Designing a minibinder against a Tlde1 domain-containing protein

The target is a Tlde1 domain-containing protein from Pseudomonadota, possibly a single domain of it: MTWTYSQSTGELSENGRLVGKGYSGTQGGRNNPAMQSVPNIGPIPQGTYTIGAPHDTTTHGPYVMRLTPIPGSVTFGRNGFLIHGDNRRHDASQGCIIMGPQIRQKIWASGDHRLQVTK

The starting binder is: SEEEEEFDEQAIEEAIEQAEREIRQNPGSYYYDWDMAYLIEQLRRARRAGDRRRTRLYYRMLRRMLRDGAWPQ

In silico complex, binder last:
Amino acid sequence: MTWTYSQSTGELSENGRLVGKGYSGTQGGRNNPAMQSVPNIGPIPQGTYTIGAPHDTTTHGPYVMRLTPIPGSVTFGRNGFLIHGDNRRHDASQGCIIMGPQIRQKIWASGDHRLQVTK
Amino acid sequence: SEEEEEFDEQAIEEAIEQAEREIRQNPGSYYYDWDMAYLIEQLRRARRAGDRRRTRLYYRMLRRMLRDGAWPQ
């Protein structure tokens, strides 16, 4: 089973079935594949990531999962990607994937810890 | 250094009540419907379990949400 996140739509799918919607990136980079190389503005770069176990943080809230690019990935020098929750202003991302907590729990409970980020 | 060595049960209850009021006033929001509501449930679960470390962590998170309305950048 494979999770897929679309940069342009923010849609998250499990084996091609739409599960939920979030966002990645800020300002003109939010959900903009053309800006994926722009640090702190563009969405999470296209590629394959391993999804890490959830943990609670004071900086990004509860149930945060690290996204680690697989070896050989091109991330344009960007790093520190997470899946975490939103904020009141709906501008919680500088490149992390923002997704609701029920969806974050579903991802981890699925046992499939691989994420494809596509255009 | 932290000035509060033990958590204050009344302060926790007041924070939960404030958060629940904000949720009722802001229906349909990912922030209020999902993340704030989720955090309240985790805080309640930690309290019932006697888990002081998680209780303190979730209380601090809830206070931050109520104060700032956002995770810091």

Every structure here is computed, and every outcome is inferred from those models rather than measured.

The first variant, Q73→N, leaves predicted affinity about the same, so the starting design remains the template, the best design so far. Q73 ends the binder's C-terminal loop and hydrogen-bonds to the backbone of target D91. Asparagine, one methylene shorter, loses that bond and only grazes target Q94, so the bond seems dispensable in this pose.

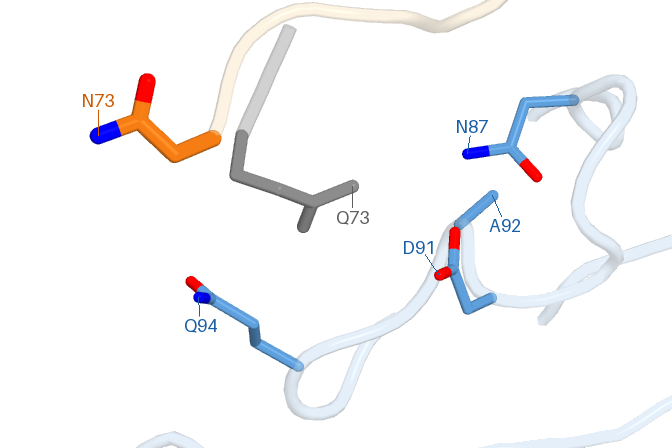
Q73→N near target N87, D91, A92 and Q94, with the old side chain in gray, the new one in orange and target residues in blue. Dashes in these pictures mark polar contacts in a single prediction; only those that persist from model to model count as bonds in the text.

D35→Y, in the binder's second helix, underperforms in silico. The aspartate lies against target G85 and P101, hydrogen-bonds to the D86 backbone and forms a salt bridge with R104. With tyrosine, the model cannot place the binder reliably. A bulky, neutral ring probably suits neither the space nor the nearby positive charge.

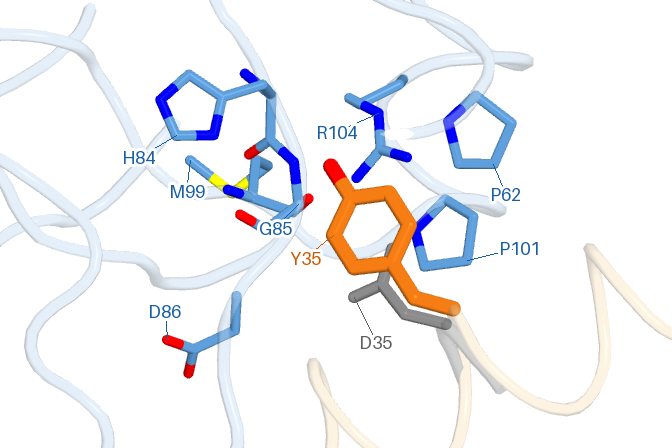
D35→Y laid onto the template's pose, near target G85, D86, P101 and R104.

With L57→K, in the third helix, predicted affinity is essentially unchanged. Leucine only brushes target D56 and T58, whereas lysine rests against D56 and forms a salt bridge with it. The charges match, but a salt bridge at the edge of an interface may gain little over contact with water.

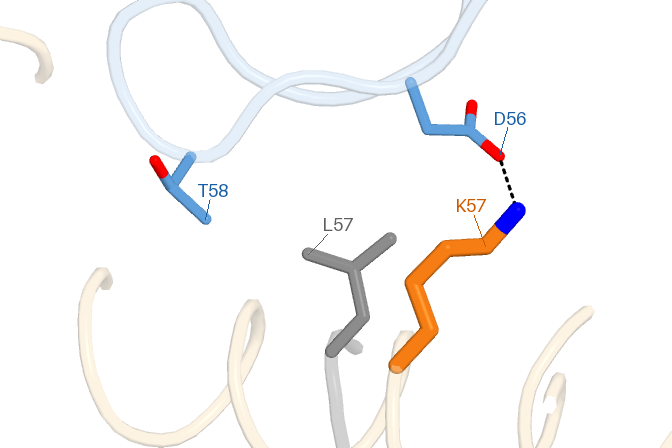
L57→K beside target D56 and T58.

G69→Y performs on a par with the template in silico. This glycine in the C-terminal loop shares a backbone hydrogen bond with target R88. Tyrosine finds no lasting partner and the pose shifts, with binder Y31 moving from target N87 and R88 toward K21 and G100. The new contacts may offset the lost ones.

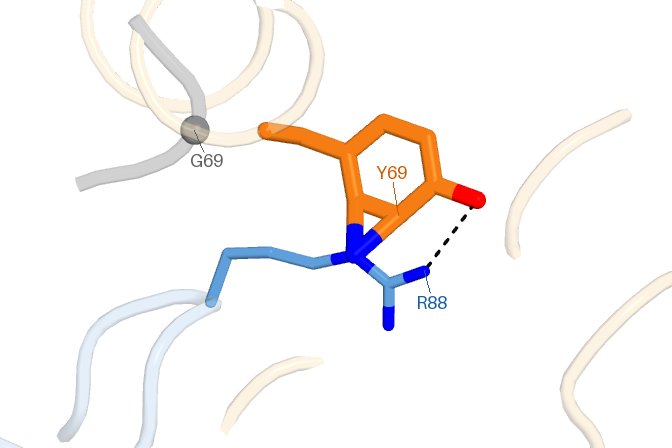
G69→Y beside target R88.

Q73→Y also makes no real difference to predicted affinity. The binder's last residue trades its hydrogen bond to the target's D91 backbone for one to R89. In this template, the chain end appears to accept polar side chains of quite different sizes.

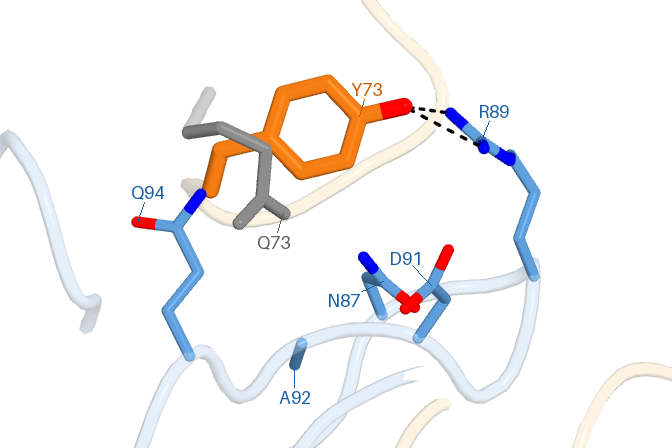
Q73→Y near target R89, D91 and Q94.

For L39→Y, in the second helix, predicted affinity is lower. Leucine makes only light contact with target P62, yet tyrosine leaves the model unsure of the pose. That contact alone hardly explains the drop, though the larger, partly polar ring may disturb how the helices sit against the target.

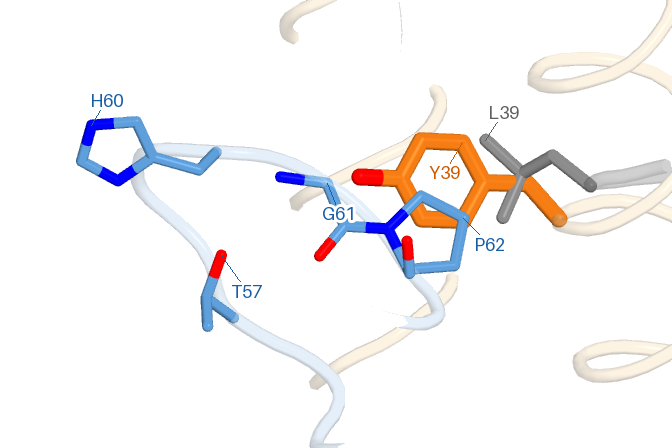
L39→Y near target H60, G61 and P62.

M65→F, in the third helix, matches the template in silico. Methionine skims target R88, and phenylalanine skims D86 instead. Neither hydrophobic side chain engages this charged loop closely, which may be why the exchange matters little.

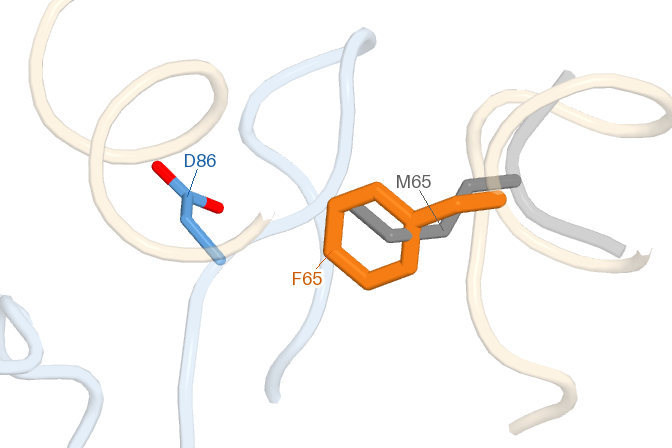
M65→F beside target D86.

W71→P leaves predicted affinity level. In the C-terminal loop, tryptophan covers target H60, G61 and P62 and hydrogen-bonds to the D86 backbone. Proline gives up that bond and settles against T59 and H60 as the pose shifts. Despite its many contacts, the large ring appears replaceable.

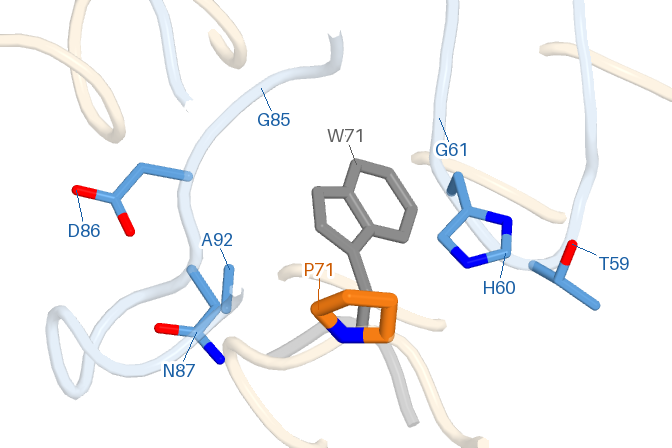
W71→P near target T59, H60, G61 and D86.

Y31→T, in the second helix, neither outperforms nor underperforms in silico. Tyrosine leans on target N87 and R88, while the smaller threonine hydrogen-bonds to D86 and touches G100. Binder D35 meanwhile loses its contact with target G85 and its bond to the D86 backbone, so gains and losses plausibly cancel.

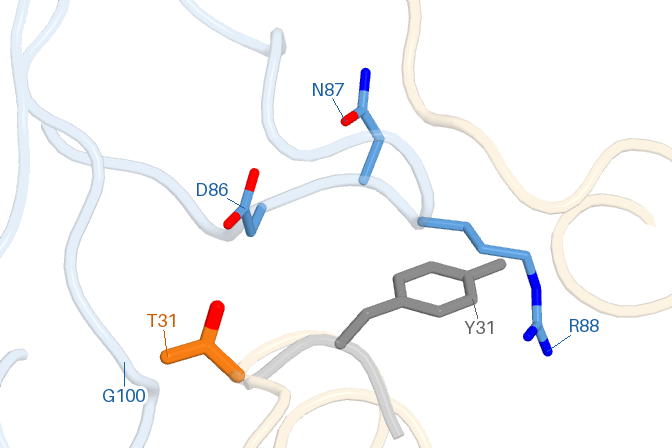
Y31→T near target D86, N87, R88 and G100.

L39→K underperforms in silico. In place of leucine's light touch on target P62, lysine yields no dependable pose, just as tyrosine did. Both replacements are longer and more polar, suggesting that this position needs a compact hydrophobic side chain, perhaps to support the binder's own fold.

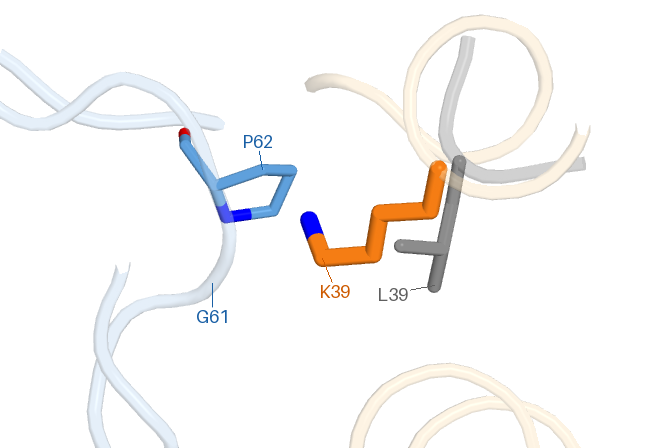
L39→K laid onto the template's pose, near target G61 and P62.

With M61→I, in the third helix, predicted affinity is much higher, and this variant becomes the template. Methionine contacts target D56, T57, G61 and P62, and isoleucine gives up P62 for T58. Being branched and less flexible, it may seat the helix more firmly on this loop. Elsewhere, binder E22 and N26 engage target R88, and binder S29 hydrogen-bonds to target D86, so the benefit may extend well beyond the edited site.

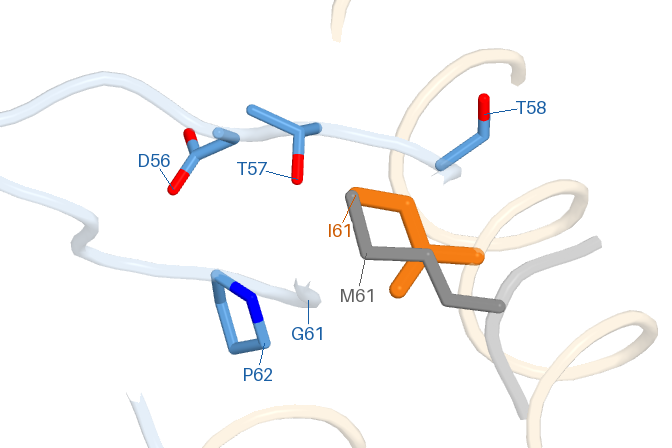
M61→I against target D56, T57, T58, G61 and P62.

Q73→N, tried on this new template, underperforms in silico. Glutamine now touches target Q94 as well as bonding to the D91 backbone, and asparagine keeps only the Q94 contact. Binder N26 also loses its backbone bond to target R88, and binder S29 leaves target H90. The same edit was neutral earlier, so its cost seems to depend on the surrounding interface.

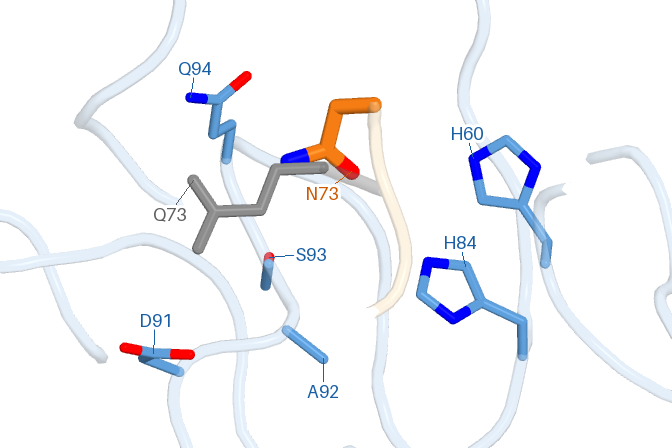
Q73→N near target H60, D91, A92 and Q94.

W34→Q, in the second helix, outperforms the template in silico and is carried forward. Both side chains rest against target P101, and binder E22 loses its contact with target R88, so the contacts do not explain the gain. Possibly glutamine covers the proline well enough while leaving less hydrophobic surface exposed.

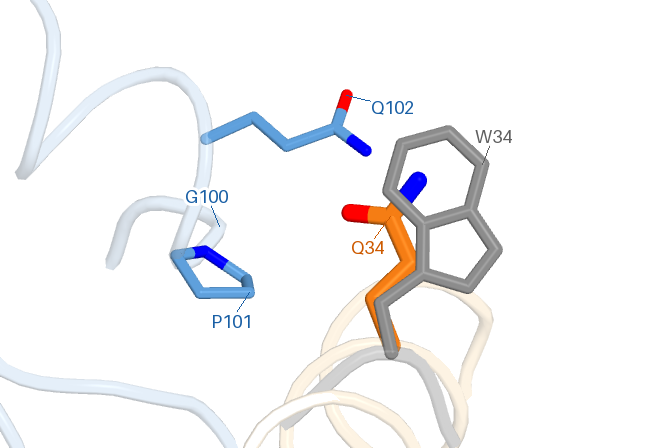
W34→Q near target G100, P101 and Q102.

After L57→F, predicted affinity is lower. Phenylalanine presses against target D56 and T58, which leucine only brushes, and binder S29 loses its bond to the target's N87 backbone. A rigid ring may suit this polar edge less well than the flexible lysine tolerated on the earlier template. Closer contact is not automatically better.

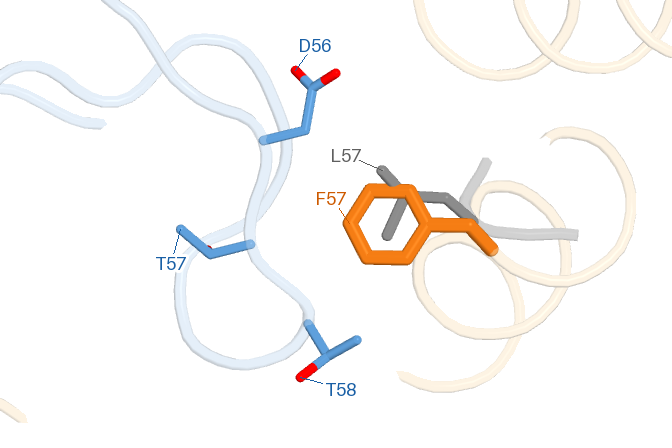
L57→F beside target D56, T57 and T58.

Y58→G, in the third helix, leaves predicted affinity about where it was, and the template keeps its tyrosine. That residue lies against target D56 and hydrogen-bonds to it, whereas glycine makes no persistent contact. Together with the neutral lysine edit at binder position 57, this suggests that polar bonds to D56 contribute little.

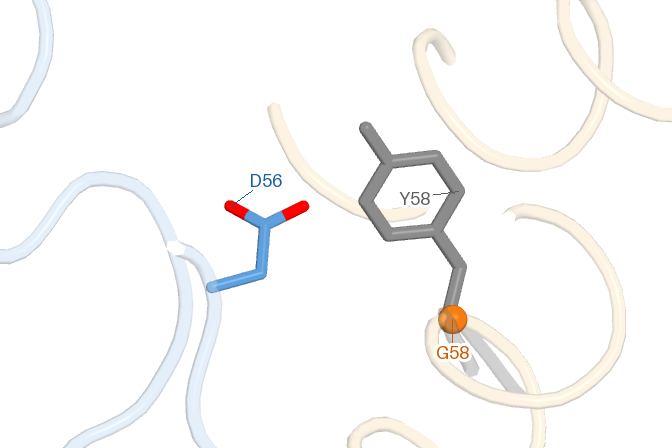
Y58→G beside target D56.

W71→I outperforms the template in silico and takes its place. Here tryptophan spans target T59 to G61 as well as D86 and N87, bonding to the D86 backbone. Isoleucine instead nestles against T59, and its backbone hydrogen-bonds to T59 and H60. The backbones of binder L66 and R67 also gain bonds to target R88. A smaller side chain may let the loop lie closer. Proline, neutral on the earlier template, is small too, but it restricts the backbone and has no amide hydrogen to donate.

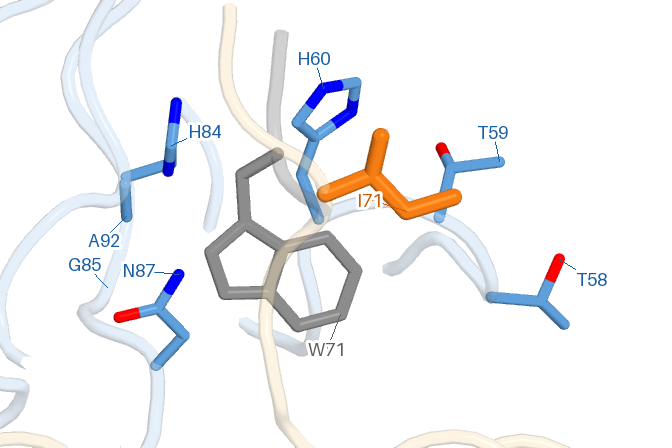
W71→I near target T59, H60 and N87.

For A70→L, in the same loop, predicted affinity is lower. Alanine touches target H60 and shares a backbone hydrogen bond with D86. Leucine reaches H60 and G61 but loses that bond, while binder S29 loses its bonds to the backbones of target N87 and R88. The extra bulk probably pushes the binder away from this stretch.

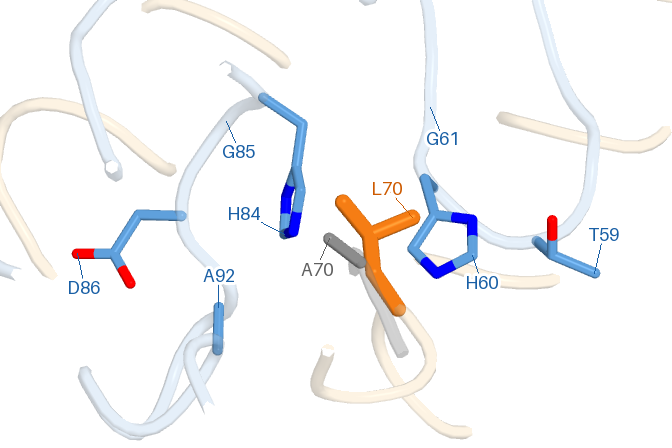
A70→L near target H60, G61 and D86.

The best design overall carries W34→Q/M61→I/W71→I. Its predicted affinity is much higher than that of the starting design, and its interface is modelled with confidence: SEEEEEFDEQAIEEAIEQAEREIRQNPGSYYYDQDMAYLIEQLRRARRAGDRRRTRLYYRILRRMLRDGAIPQ

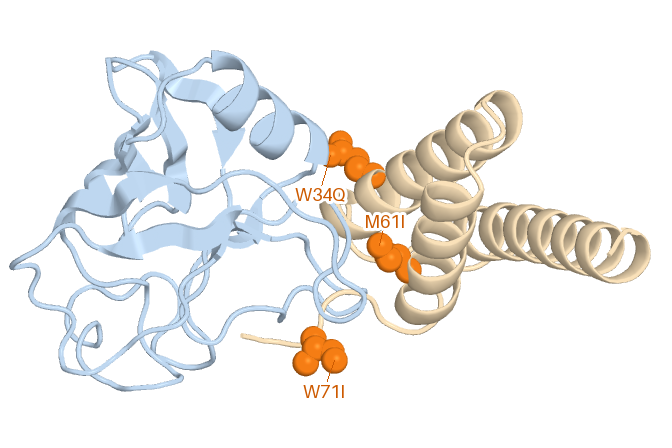
The final complex, with the target in pale blue, the binder in pale orange and the side chains that differ from the start as orange spheres.

The predictions favor a binder that holds three parts of this target. On the target loop from D56 to P62, they favor compact hydrophobic side chains: isoleucine at binder positions 61 and 71, leucine at 39 and a small alanine at 70. Around target P101 and R104, they favor aspartate at binder position 35 for the salt bridge and glutamine over tryptophan at 34, with binder Y38 also covering P101.

Along the target stretch from D86 to C96, the modelled interface is largely polar. Binder E22 and D68 pair with target R88 and R89, while binder N26, S29 and the C-terminal loop supply hydrogen bonds, many through the backbone. Glutamine is favored over asparagine at binder position 73 once isoleucine occupies 61.

The predictions argue against tyrosine at binder position 35, tyrosine or lysine at 39, phenylalanine at 57 and leucine at 70. Binder positions 31, 58, 65 and 69 each tolerated the one substitution tried, and polar bonds to target D56 appear to offer little. Overall, the models favor modest side chains that leave room for the binder's backbone to meet the target's loops.